# Antibody Fv variants against a DUF2442 domain-containing protein

The target is a bacterial DUF2442 domain-containing protein.

Target sequence: MATATFEVKTYEIKIARELNASSDGTKLKFPAYILCRGEGYHVVVYVLDDTSPVPANTFIPERKRGTIFVPRWQFEWFVDLLRNETPVYCYLNNDAPNWNALYTGQEPVGEHEL

Starting Fv, numbered sequentially along each chain: VH: QVQLVQSGAEVKKPGSSVKVSCKASGGKLHMYLDSWVRQAPGQGLEYLGWILPVLGFVKYNEKFKGRVTITADKSTSTAYMELSSLRSEDTAVYYCARSSNEVEYDGGLDYWGQGTMVTVSS VL: DVVMTQSPLSLPVTLGQPASISCRSSQSLVREYGTTYLYWFQQRPGQSPRRLIYKVSNRASGVPDRFSGSGSGTDFTLKISRVEAEDVGVYYCMQHRKLIPTFGQGTKLEIK

Computed backbone of the complex, before any changes:
Amino acid sequence: MATATFEVKTYEIKIARELNASSDGTKLKFPAYILCRGEGYHVVVYVLDDTSPVPANTFIPERKRGTIFVPRWQFEWFVDLLRNETPVYCYLNNDAPNWNALYTGQEPVGEHEL
Amino acid sequence: QVQLVQSGAEVKKPGSSVKVSCKASGGKLHMYLDSWVRQAPGQGLEYLGWILPVLGFVKYNEKFKGRVTITADKSTSTAYMELSSLRSEDTAVYYCARSSNEVEYDGGLDYWGQGTMVTVSS
Amino acid sequence: DVVMTQSPLSLPVTLGQPASISCRSSQSLVREYGTTYLYWFQQRPGQSPRRLIYKVSNRASGVPDRFSGSGSGTDFTLKISRVEAEDVGVYYCMQHRKLIPTFGQGTKLEIK
């Protein structure tokens, strides 16, 4: 098992009528993706339309690359997180890739409580 | 440097429960897997399970599933291992451990707590 | 579960002589691009374990270069080129190819 946790330093969003990728030999068409980068790592959040089969998430530690496949209704959740929160972190796991996630809450709690 | 400080030794009766704490200093406990390993007297190492506190993910060794509960309190940088329905064969030193790499967990178990002796006797 | 089997279980060695410890896994520990999830730990008497070797052959920080790891697939070896008095203790191999790692039985190294 290898995992990585990195702070997202930059993100890019692409939206088009049709974007194309291959995952595990399966070719996919999808309307959007989010590319998150930091600390030499990156993750691609692939936003799937309702007609696409859902491929497995991946983490390839040797390439410092992960993937997260999400349904269209989660797209704005990922965008909202990246726009409105800091810091944002990414977790990647090559043995349990369904746990690949973006998240917040790295700061000590007591400093930001009422 | 990260230091892992565990709670003190405990003597327990069969059928009771024990909860061992592991407090991290100088690091971000909530970002790392907290691993738990035990060692019975004169025996080898046995892995119990782990928690990723920030996402709430837990994984237990199947041998202990149902008796072991691993939790964390992010506000105190403390992880806990609770073992229930104690038996004499649960007499062991219990360790917490984690990797030294902030960005990448390589399975390393680089930092170890001092160990907590749990004695189960009738 | 992945079973880890060490040999020998007891290893008396003359000070200054080489030592070799074998570890076998019941399954391949290899993943993509050849990365192999095999680790070695040392436990000195009365101390917590410490990592010596990660991913087959990489020495952990502060580990002397007299320690070396090798092997592939299912067969692995820890070598100490010249045993020193401080090397007394129990040595464990560990797999972390799976979500729950498993340890070998341990090899007790003693100075004879």
């Amino acid at each position: 098992m290898a995992t990585a946790t990195f702070e997202v330093k930059t993100y890019e969003i692409k939206i088009a009528r049709e974007l194309n990728a291959s995952s595990d030999g399966t070719k996919l068409k999808f309307p959007a993706y989010i590319l998150c980068r930091g600390e030499g790592y990156h993750v691609v959040v692939y936003v799937l339309d309702d007609t696409s089969p859902v491929p497995a998430n991946t983490f390839i530690p040797e390439r410092k690359r992960g993937t997260i496949f999400v349904p269209r209704w989660q797209f704005e959740w990922f965008v909202d997180l990246l726009r409105n929160e800091t810091p944002v972190y990414c977790y990647l796991n090559n043995d349990a890739p369904n746990w690949n996630a973006l998240y917040t809450g790295q700061e000590p709690v007591g400093e930001h409580e009422l | 440097q990260v230091q892992l400080v565990q709670s003190g030794a405990e003597v327990k009766k069969p059928g009771s429960s024990v909860k061992v704490s592991c407090k991290a200093s100088g690091g971000k406990l909530h970002m790392y897997l907290d691993s738990w390993v035990r060692q019975a007297p004169g025996q080898g190492l046995e892995y119990l399970g782990w928690i990723l506190p920030v996402l709430g993910f837990v994984k237990y060794n199947e041998k202990f599933k149902g008796r072991v509960t691993i939790t964390a309190d992010k506000s105190t940088s403390t992880a806990y291992m609770e073992l229930s329905s104690l038996r004499s064969e649960d007499t062991a030193v219990y360790y917490c451990a984690r990797s030294s790499n902030e960005v990448e967990y390589d399975g390393g178990l680089d930092y170890w707590g001092q160990g907590t002796m749990v004695t189960v006797s009738s | 579960d992945v079973v880890m089997t060490q040999s020998p279980l007891s290893l008396p060695v003359t000070l200054g002589q080489p030592a070799s410890i074998s570890c076998r896994s019941s399954q391949s520990l290899v993943r993509e691009y050849g990365t192999t999830y095999l680790y070695w730990f040392q436990q000195r008497p009365g101390q917590s374990p410490r990592r010596l070797i990660y991913k087959v052959s990489n020495r952990a920080s502060g580990v002397p270069d007299r320690f070396s790891g090798s092997g592939s697939g299912t067969d692995f070896t820890l070598k100490i080129s010249r045993v020193e008095a401080e090397d007394v203790g129990v040595y464990y191999c560990m797999q972390h190819r799976k979500l729950i790692p498993t340890f070998g039985q341990g090899t007790k190294l003693e100075i004879k």

Every structure and change in binding described here is computed, not measured.

## 1. VH V54S/L55F

The double swap VH V54S/L55F, in CDR-H2, ranks lower than the starting design. Originally, both side chains rest against target Y103, and the leucine also meets target Y91. The candidate cannot be placed reliably, so its contacts are unknown. A disturbed fit on these rings is plausible, but neither swap can be singled out.

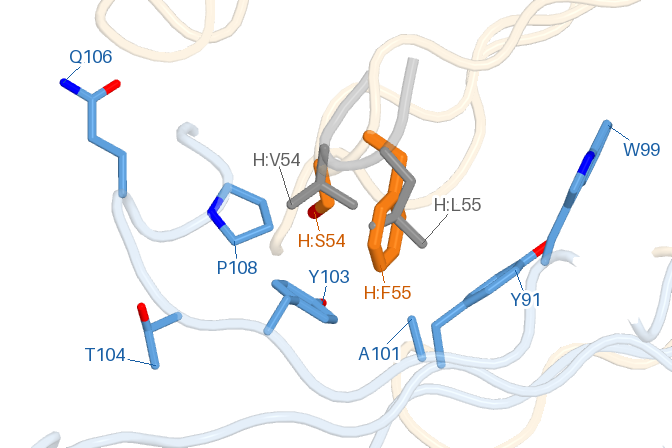
VH V54S/L55F near target Y91, W99 and Y103, with old side chains in gray, new ones in orange and target residues in blue. Here and below, any dashes link polar atoms that lie close in one sampled model; the text follows the consensus of the predictions, so the two can differ.

## 2. VL H96I/R97K

Predicted binding is reduced by VL H96I/R97K, in CDR-L3. In the starting design, VL H96 lies against target M1 and shares a backbone hydrogen bond with it, while VL R97 forms a salt bridge with target D95. Lysine preserves the positive charge, but with two swaps and no dependable structure, the source of the loss stays open.

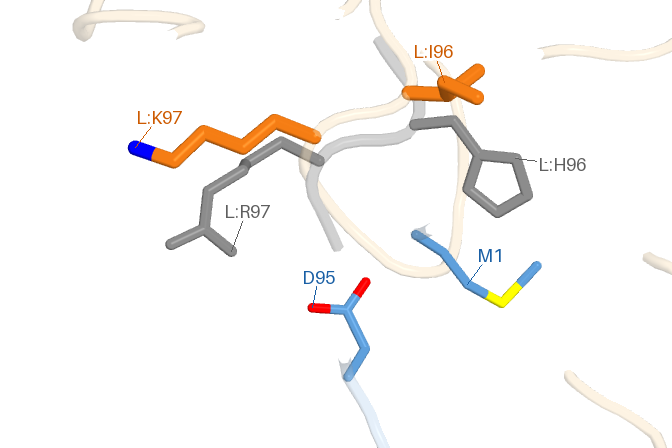
VL H96I/R97K beside target M1 and D95.

## 3. VL R31D

VL R31D, in CDR-L1, is predicted to bind far more weakly than the starting design. The arginine touches target N94, hydrogen-bonds to its backbone and pairs with the negative charge of target D95. The new pose is uncertain, but aspartate cannot form that salt bridge and probably repels the target's carboxylate.

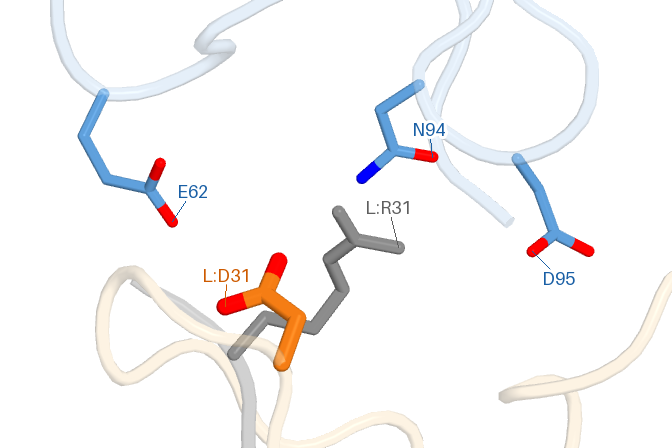
VL R31D with target E62, N94 and D95.

## 4. VL R31L

With VL R31L, the candidate ranks far lower than the starting design. Again, no trustworthy pose emerges. Leucine is uncharged, yet its side chain can reproduce neither the hydrogen bond to target N94 nor the salt bridge to target D95. This suggests that losing arginine's polar contacts is costly even without repulsion.

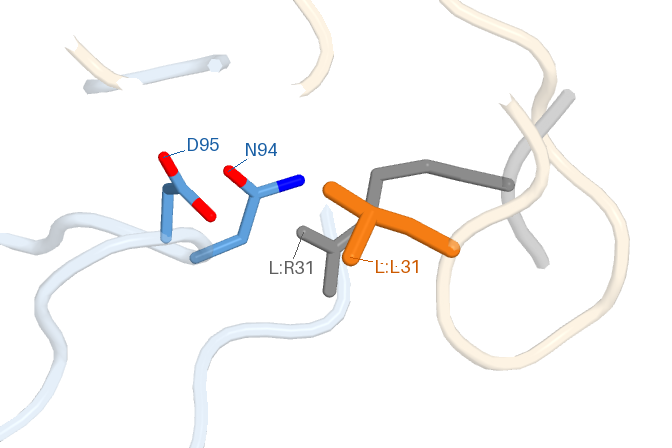
VL R31L next to target N94 and D95.

## 5. VH Y105T

VH Y105T, in CDR-H3, leaves predicted binding essentially unchanged. Threonine gives up the tyrosine's packing against target M1 and T3, but keeps the backbone hydrogen bond to T3 and adds another hydrogen bond to that residue. Elsewhere, VH K74 reaches target Q106 and VH V103 meets target E39, while VH F57 leaves target Y91. Gains and losses appear to cancel, and the tyrosine stays.

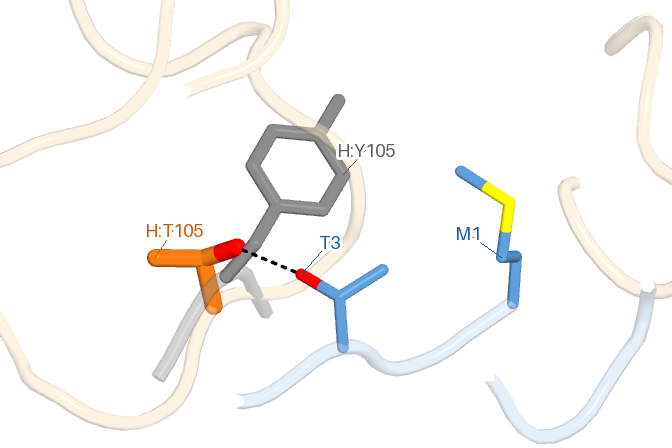
VH Y105T alongside target M1 and T3.

## 6. VH E102K

The CDR-H3 swap VH E102K outperforms the starting design in silico. The glutamate only grazes target T5, and the lysine has no persistent partner, so direct contacts do not explain the gain. Reversing the charge may suit a site that includes acidic target residues such as E7 and E39. This candidate becomes the best design so far.

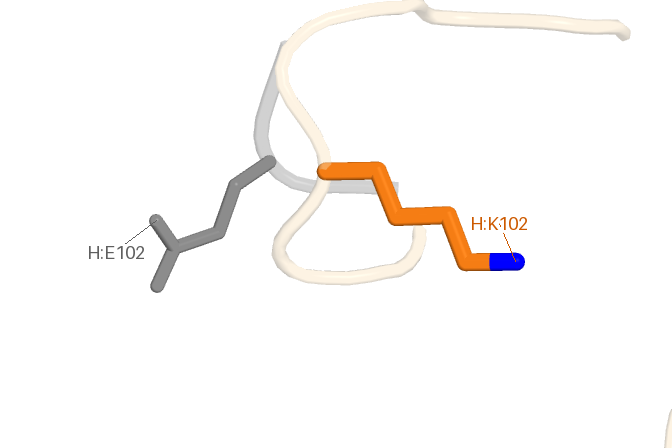
VH E102K, with no target residue near enough to be drawn.

## 7. VL R31Y

VL R31Y is a poorer predicted binder than the best design so far. Tyrosine sits against target P61 and N94 and hydrogen-bonds to the backbone of target F59, while VL T35 gains packing with target E62. However, the arginine's links to the target's N94 backbone and D95 carboxylate disappear. Together with the aspartate and leucine results, this points to a need for positive charge and hydrogen-bond donors that extra packing does not meet.

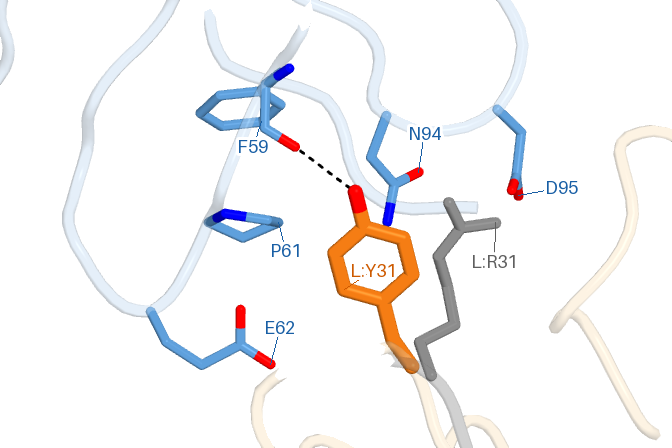
VL R31Y among target F59, P61, E62, N94 and D95.

## 8. VL K98D

VL K98D, in CDR-L3, ranks about level with the best design so far. The lysine makes only glancing contact with target M1 and D95, and the aspartate brings a like charge close to the latter. VL R97 loses its salt bridge to target D95 but gains a backbone hydrogen bond with target M1, and the VL L99 backbone now bonds to target D95. These bonds may offset the less favorable charges. The swap is not kept.

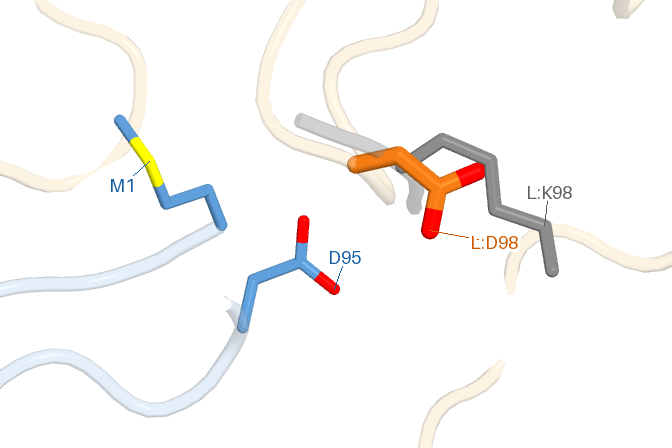
VL K98D near target M1 and D95.

## 9. VH L33Y/V103T

Predicted binding is improved with VH L33Y/V103T. In CDR-H1, the leucine hardly reaches target M1, whereas tyrosine fits against target M1 and T3 and hydrogen-bonds to target T3 and Y91. In CDR-H3, threonine retains the valine's backbone bond to target T5 but loses its packing with target F6, E39 and Y41. VH E104 settles against target Y41, and VH V54 parts from target Y103.

The tyrosine's reach and hydroxyl offer a plausible explanation, although neither swap is tested alone. Both join VH E102K in the best design so far.

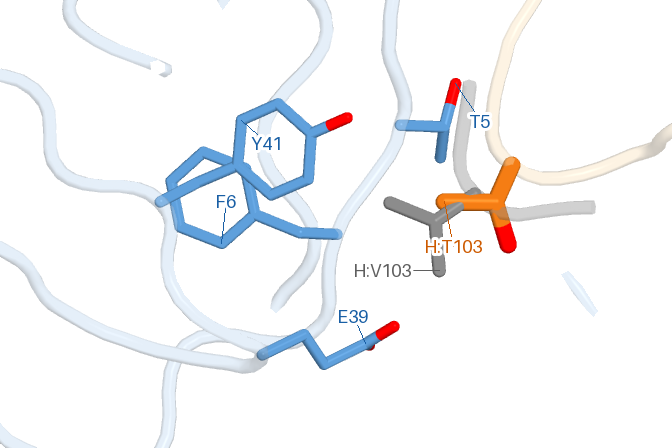
VH V103T with target T5, F6, E39 and Y41.

## 10. VH L55I

VH L55I makes no appreciable difference to predicted binding. Isoleucine covers target Y91 and Y103 as leucine does, though neighboring VH V54 loses touch with target Q106. This aromatic patch seems to accept either branched hydrophobic side chain. Leucine is retained.

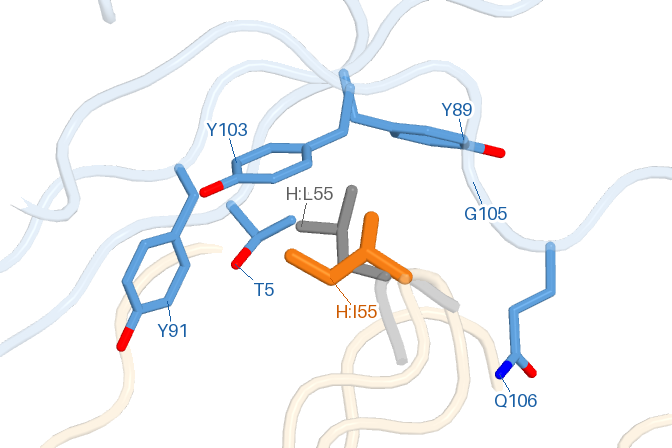
VH L55I near target Y89, Y91 and Y103, with the old binder overlaid on the new pose.

## 11. VH V54Y/V58I

The CDR-H2 pair VH V54Y/V58I performs much like the best design so far in silico. At VH position 54, tyrosine trades the valine's contact with target Q106 for contacts with target Y103 and G105. VH V58 only skims target W99, and isoleucine finds no lasting contact there. The added bulk brings no evident net benefit, so both valines remain.

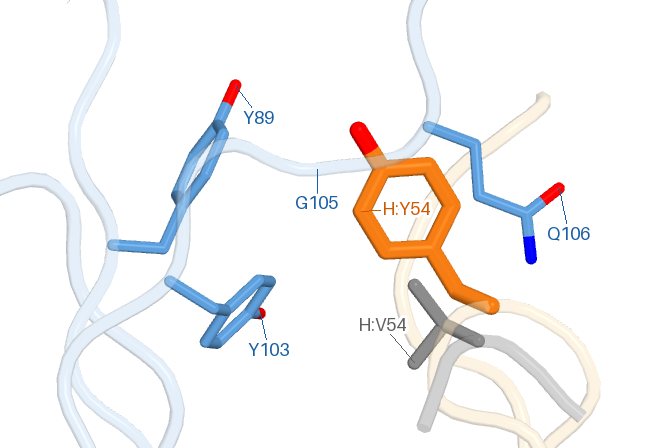
VH V54Y beside target Y89, Y103, G105 and Q106.

## 12. VH Y105W

VH Y105W underperforms the best design so far in silico. Tryptophan keeps the contact with target M1 and the backbone bond to target T3, but loses the tyrosine's packing against T3. Since the smaller threonine is tolerated in candidate 5, the larger ring system may fit awkwardly, or the hydroxyl common to tyrosine and threonine may help.

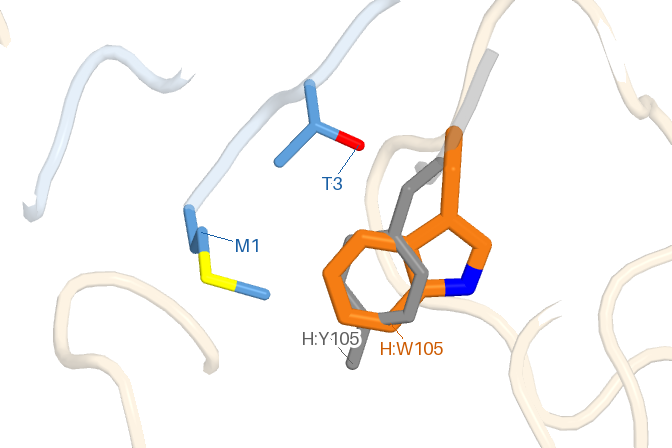
VH Y105W next to target M1 and T3.

## 13. VH M31D

A candidate carrying VH M31D, in CDR-H1, is predicted to bind more weakly. Methionine merely brushes target Q106, and aspartate holds no stable contact, but the binder shifts position. VH Y33 loses its hydrogen bonds to target T3 and Y91, VH N101 gains bonds to target T3 and T5, and VH V54 moves from target Q106 to Y103. The penalty may come from this rearrangement, perhaps prompted by added negative charge near an acidic surface.

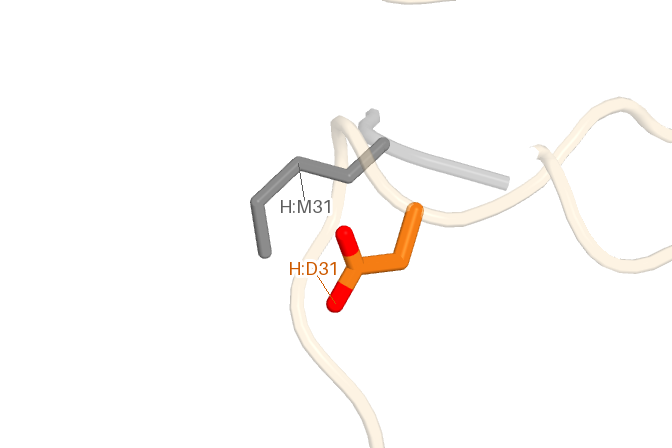
VH M31D, with the old binder overlaid on the new pose and no target residue close enough to show.

## 14. VL H96V

VL H96V ranks lower than the best design so far. The backbone hydrogen bond with target M1 survives, but valine lacks the histidine's packing against that residue. VL Y37 also loses contact with target M1, as does VH V54 with target Q106. Histidine's flat ring probably helps seat the methionine in a way that a branched aliphatic group does not, a reading also compatible with candidate 2.

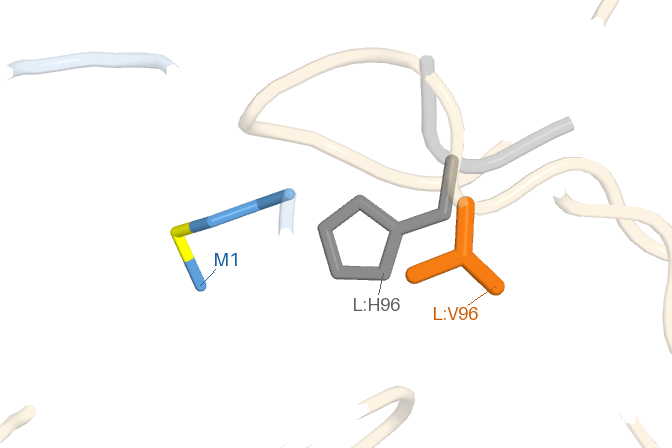
VL H96V beside target M1.

## 15. VH M31R

VH M31R is predicted to bind more tightly than the best design so far. In place of methionine's faint contact with target Q106, arginine forms a salt bridge with target E39, hydrogen-bonds to the backbone of target T5 and lies along target Y89. VH F57 gains contact with target Y103, and VH T103 with target F6 and E39. Packing is lost between VH V54 and target Q106, VH E104 and target Y41, and VH Y105 and target T3.

A long, positive side chain appears to suit this spot, consistent with the opposite result for aspartate. The swap is carried forward.

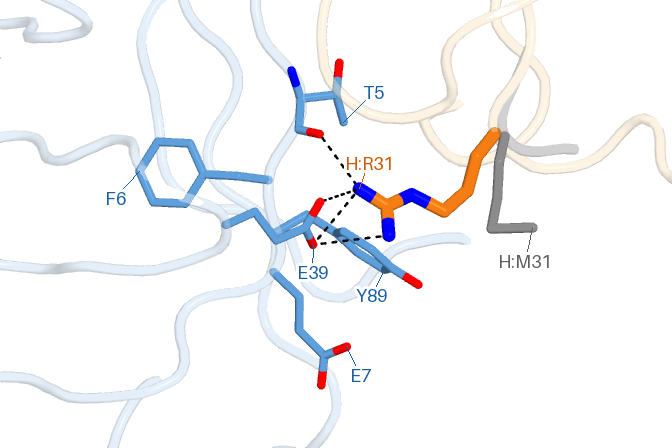
VH M31R with target T5, E39 and Y89, the old binder superimposed on the new pose.

## 16. VH Y105D

Predicted binding is reduced with VH Y105D. The tyrosine touches target M1 and shares a backbone bond with target T3, whereas aspartate maintains neither, and the pose moves. VH R31 exchanges packing against target Y89 for T5. VH Y33 meets target M1 but loses its hydrogen bonds to target T3 and Y91, and VH V54 reaches target Y103. Given the earlier tolerance of threonine, charge is a likelier cause than small size. The swap is dropped.

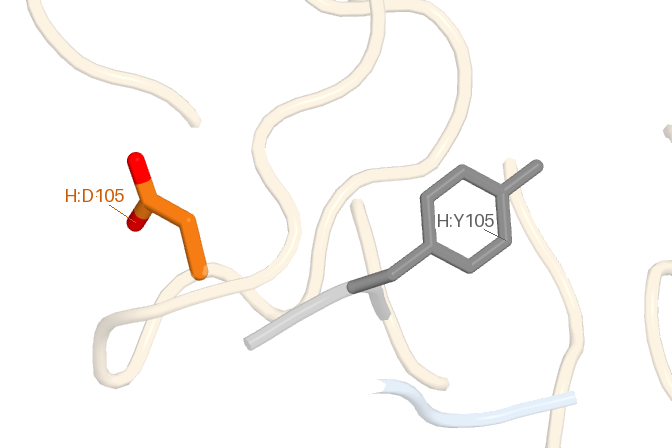
VH Y105D, with the old binder superimposed on the new pose and no target residue within drawing range.

## What the target favors

The best design overall is candidate 15, which carries VH M31R/L33Y/E102K/V103T and an unchanged VL. It ranks far higher than the starting design, and its interface is modelled with confidence.

Final Fv: VH: QVQLVQSGAEVKKPGSSVKVSCKASGGKLHRYYDSWVRQAPGQGLEYLGWILPVLGFVKYNEKFKGRVTITADKSTSTAYMELSSLRSEDTAVYYCARSSNKTEYDGGLDYWGQGTMVTVSS VL: DVVMTQSPLSLPVTLGQPASISCRSSQSLVREYGTTYLYWFQQRPGQSPRRLIYKVSNRASGVPDRFSGSGSGTDFTLKISRVEAEDVGVYYCMQHRKLIPTFGQGTKLEIK

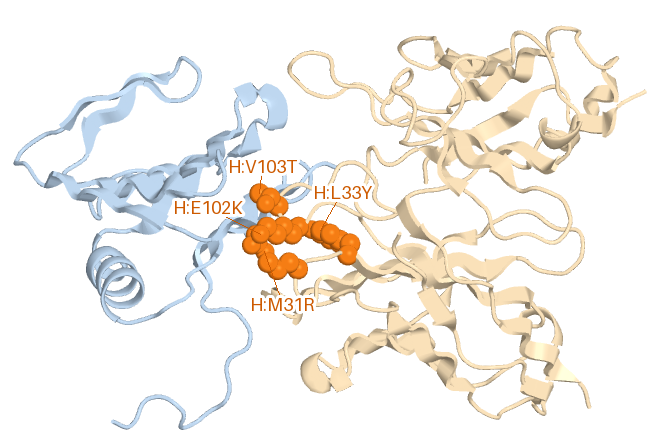
The final complex, with the target in pale blue, the binder in pale orange and side chains that differ from the start as orange spheres.

The predictions favor long, positive side chains facing the target's acidic residues. VL R31, paired with target D95, is the most sensitive position tested, and VH R31 plays a similar role at target E39. Lysine is preferred to glutamate at VH 102 despite having no fixed partner. Positive charge is not required everywhere, since VL 98 tolerates aspartate.

At the target's N-terminus, the models favor enclosing M1 with VH W50 and Y105 and VL Y37, H96 and L99, while the backbones of VH 103 and 105 bond to target T5 and T3. Tyrosine at VH 33 and threonine at VH 103 are supported as a pair; in the final model, the former hydrogen-bonds to target T3 and Y91, and the latter to target E39. Hydrophobic VH L52, V54, L55 and F57 cover the aromatic patch of target Y89, Y91, W99 and Y103, with isoleucine also acceptable at VH 55.

The predictions argue against replacing VL R31, putting aspartate at VH 31 or 105, enlarging VH 105 to tryptophan, exchanging VL H96 for valine, or using the pairs VH V54S/L55F and VL H96I/R97K.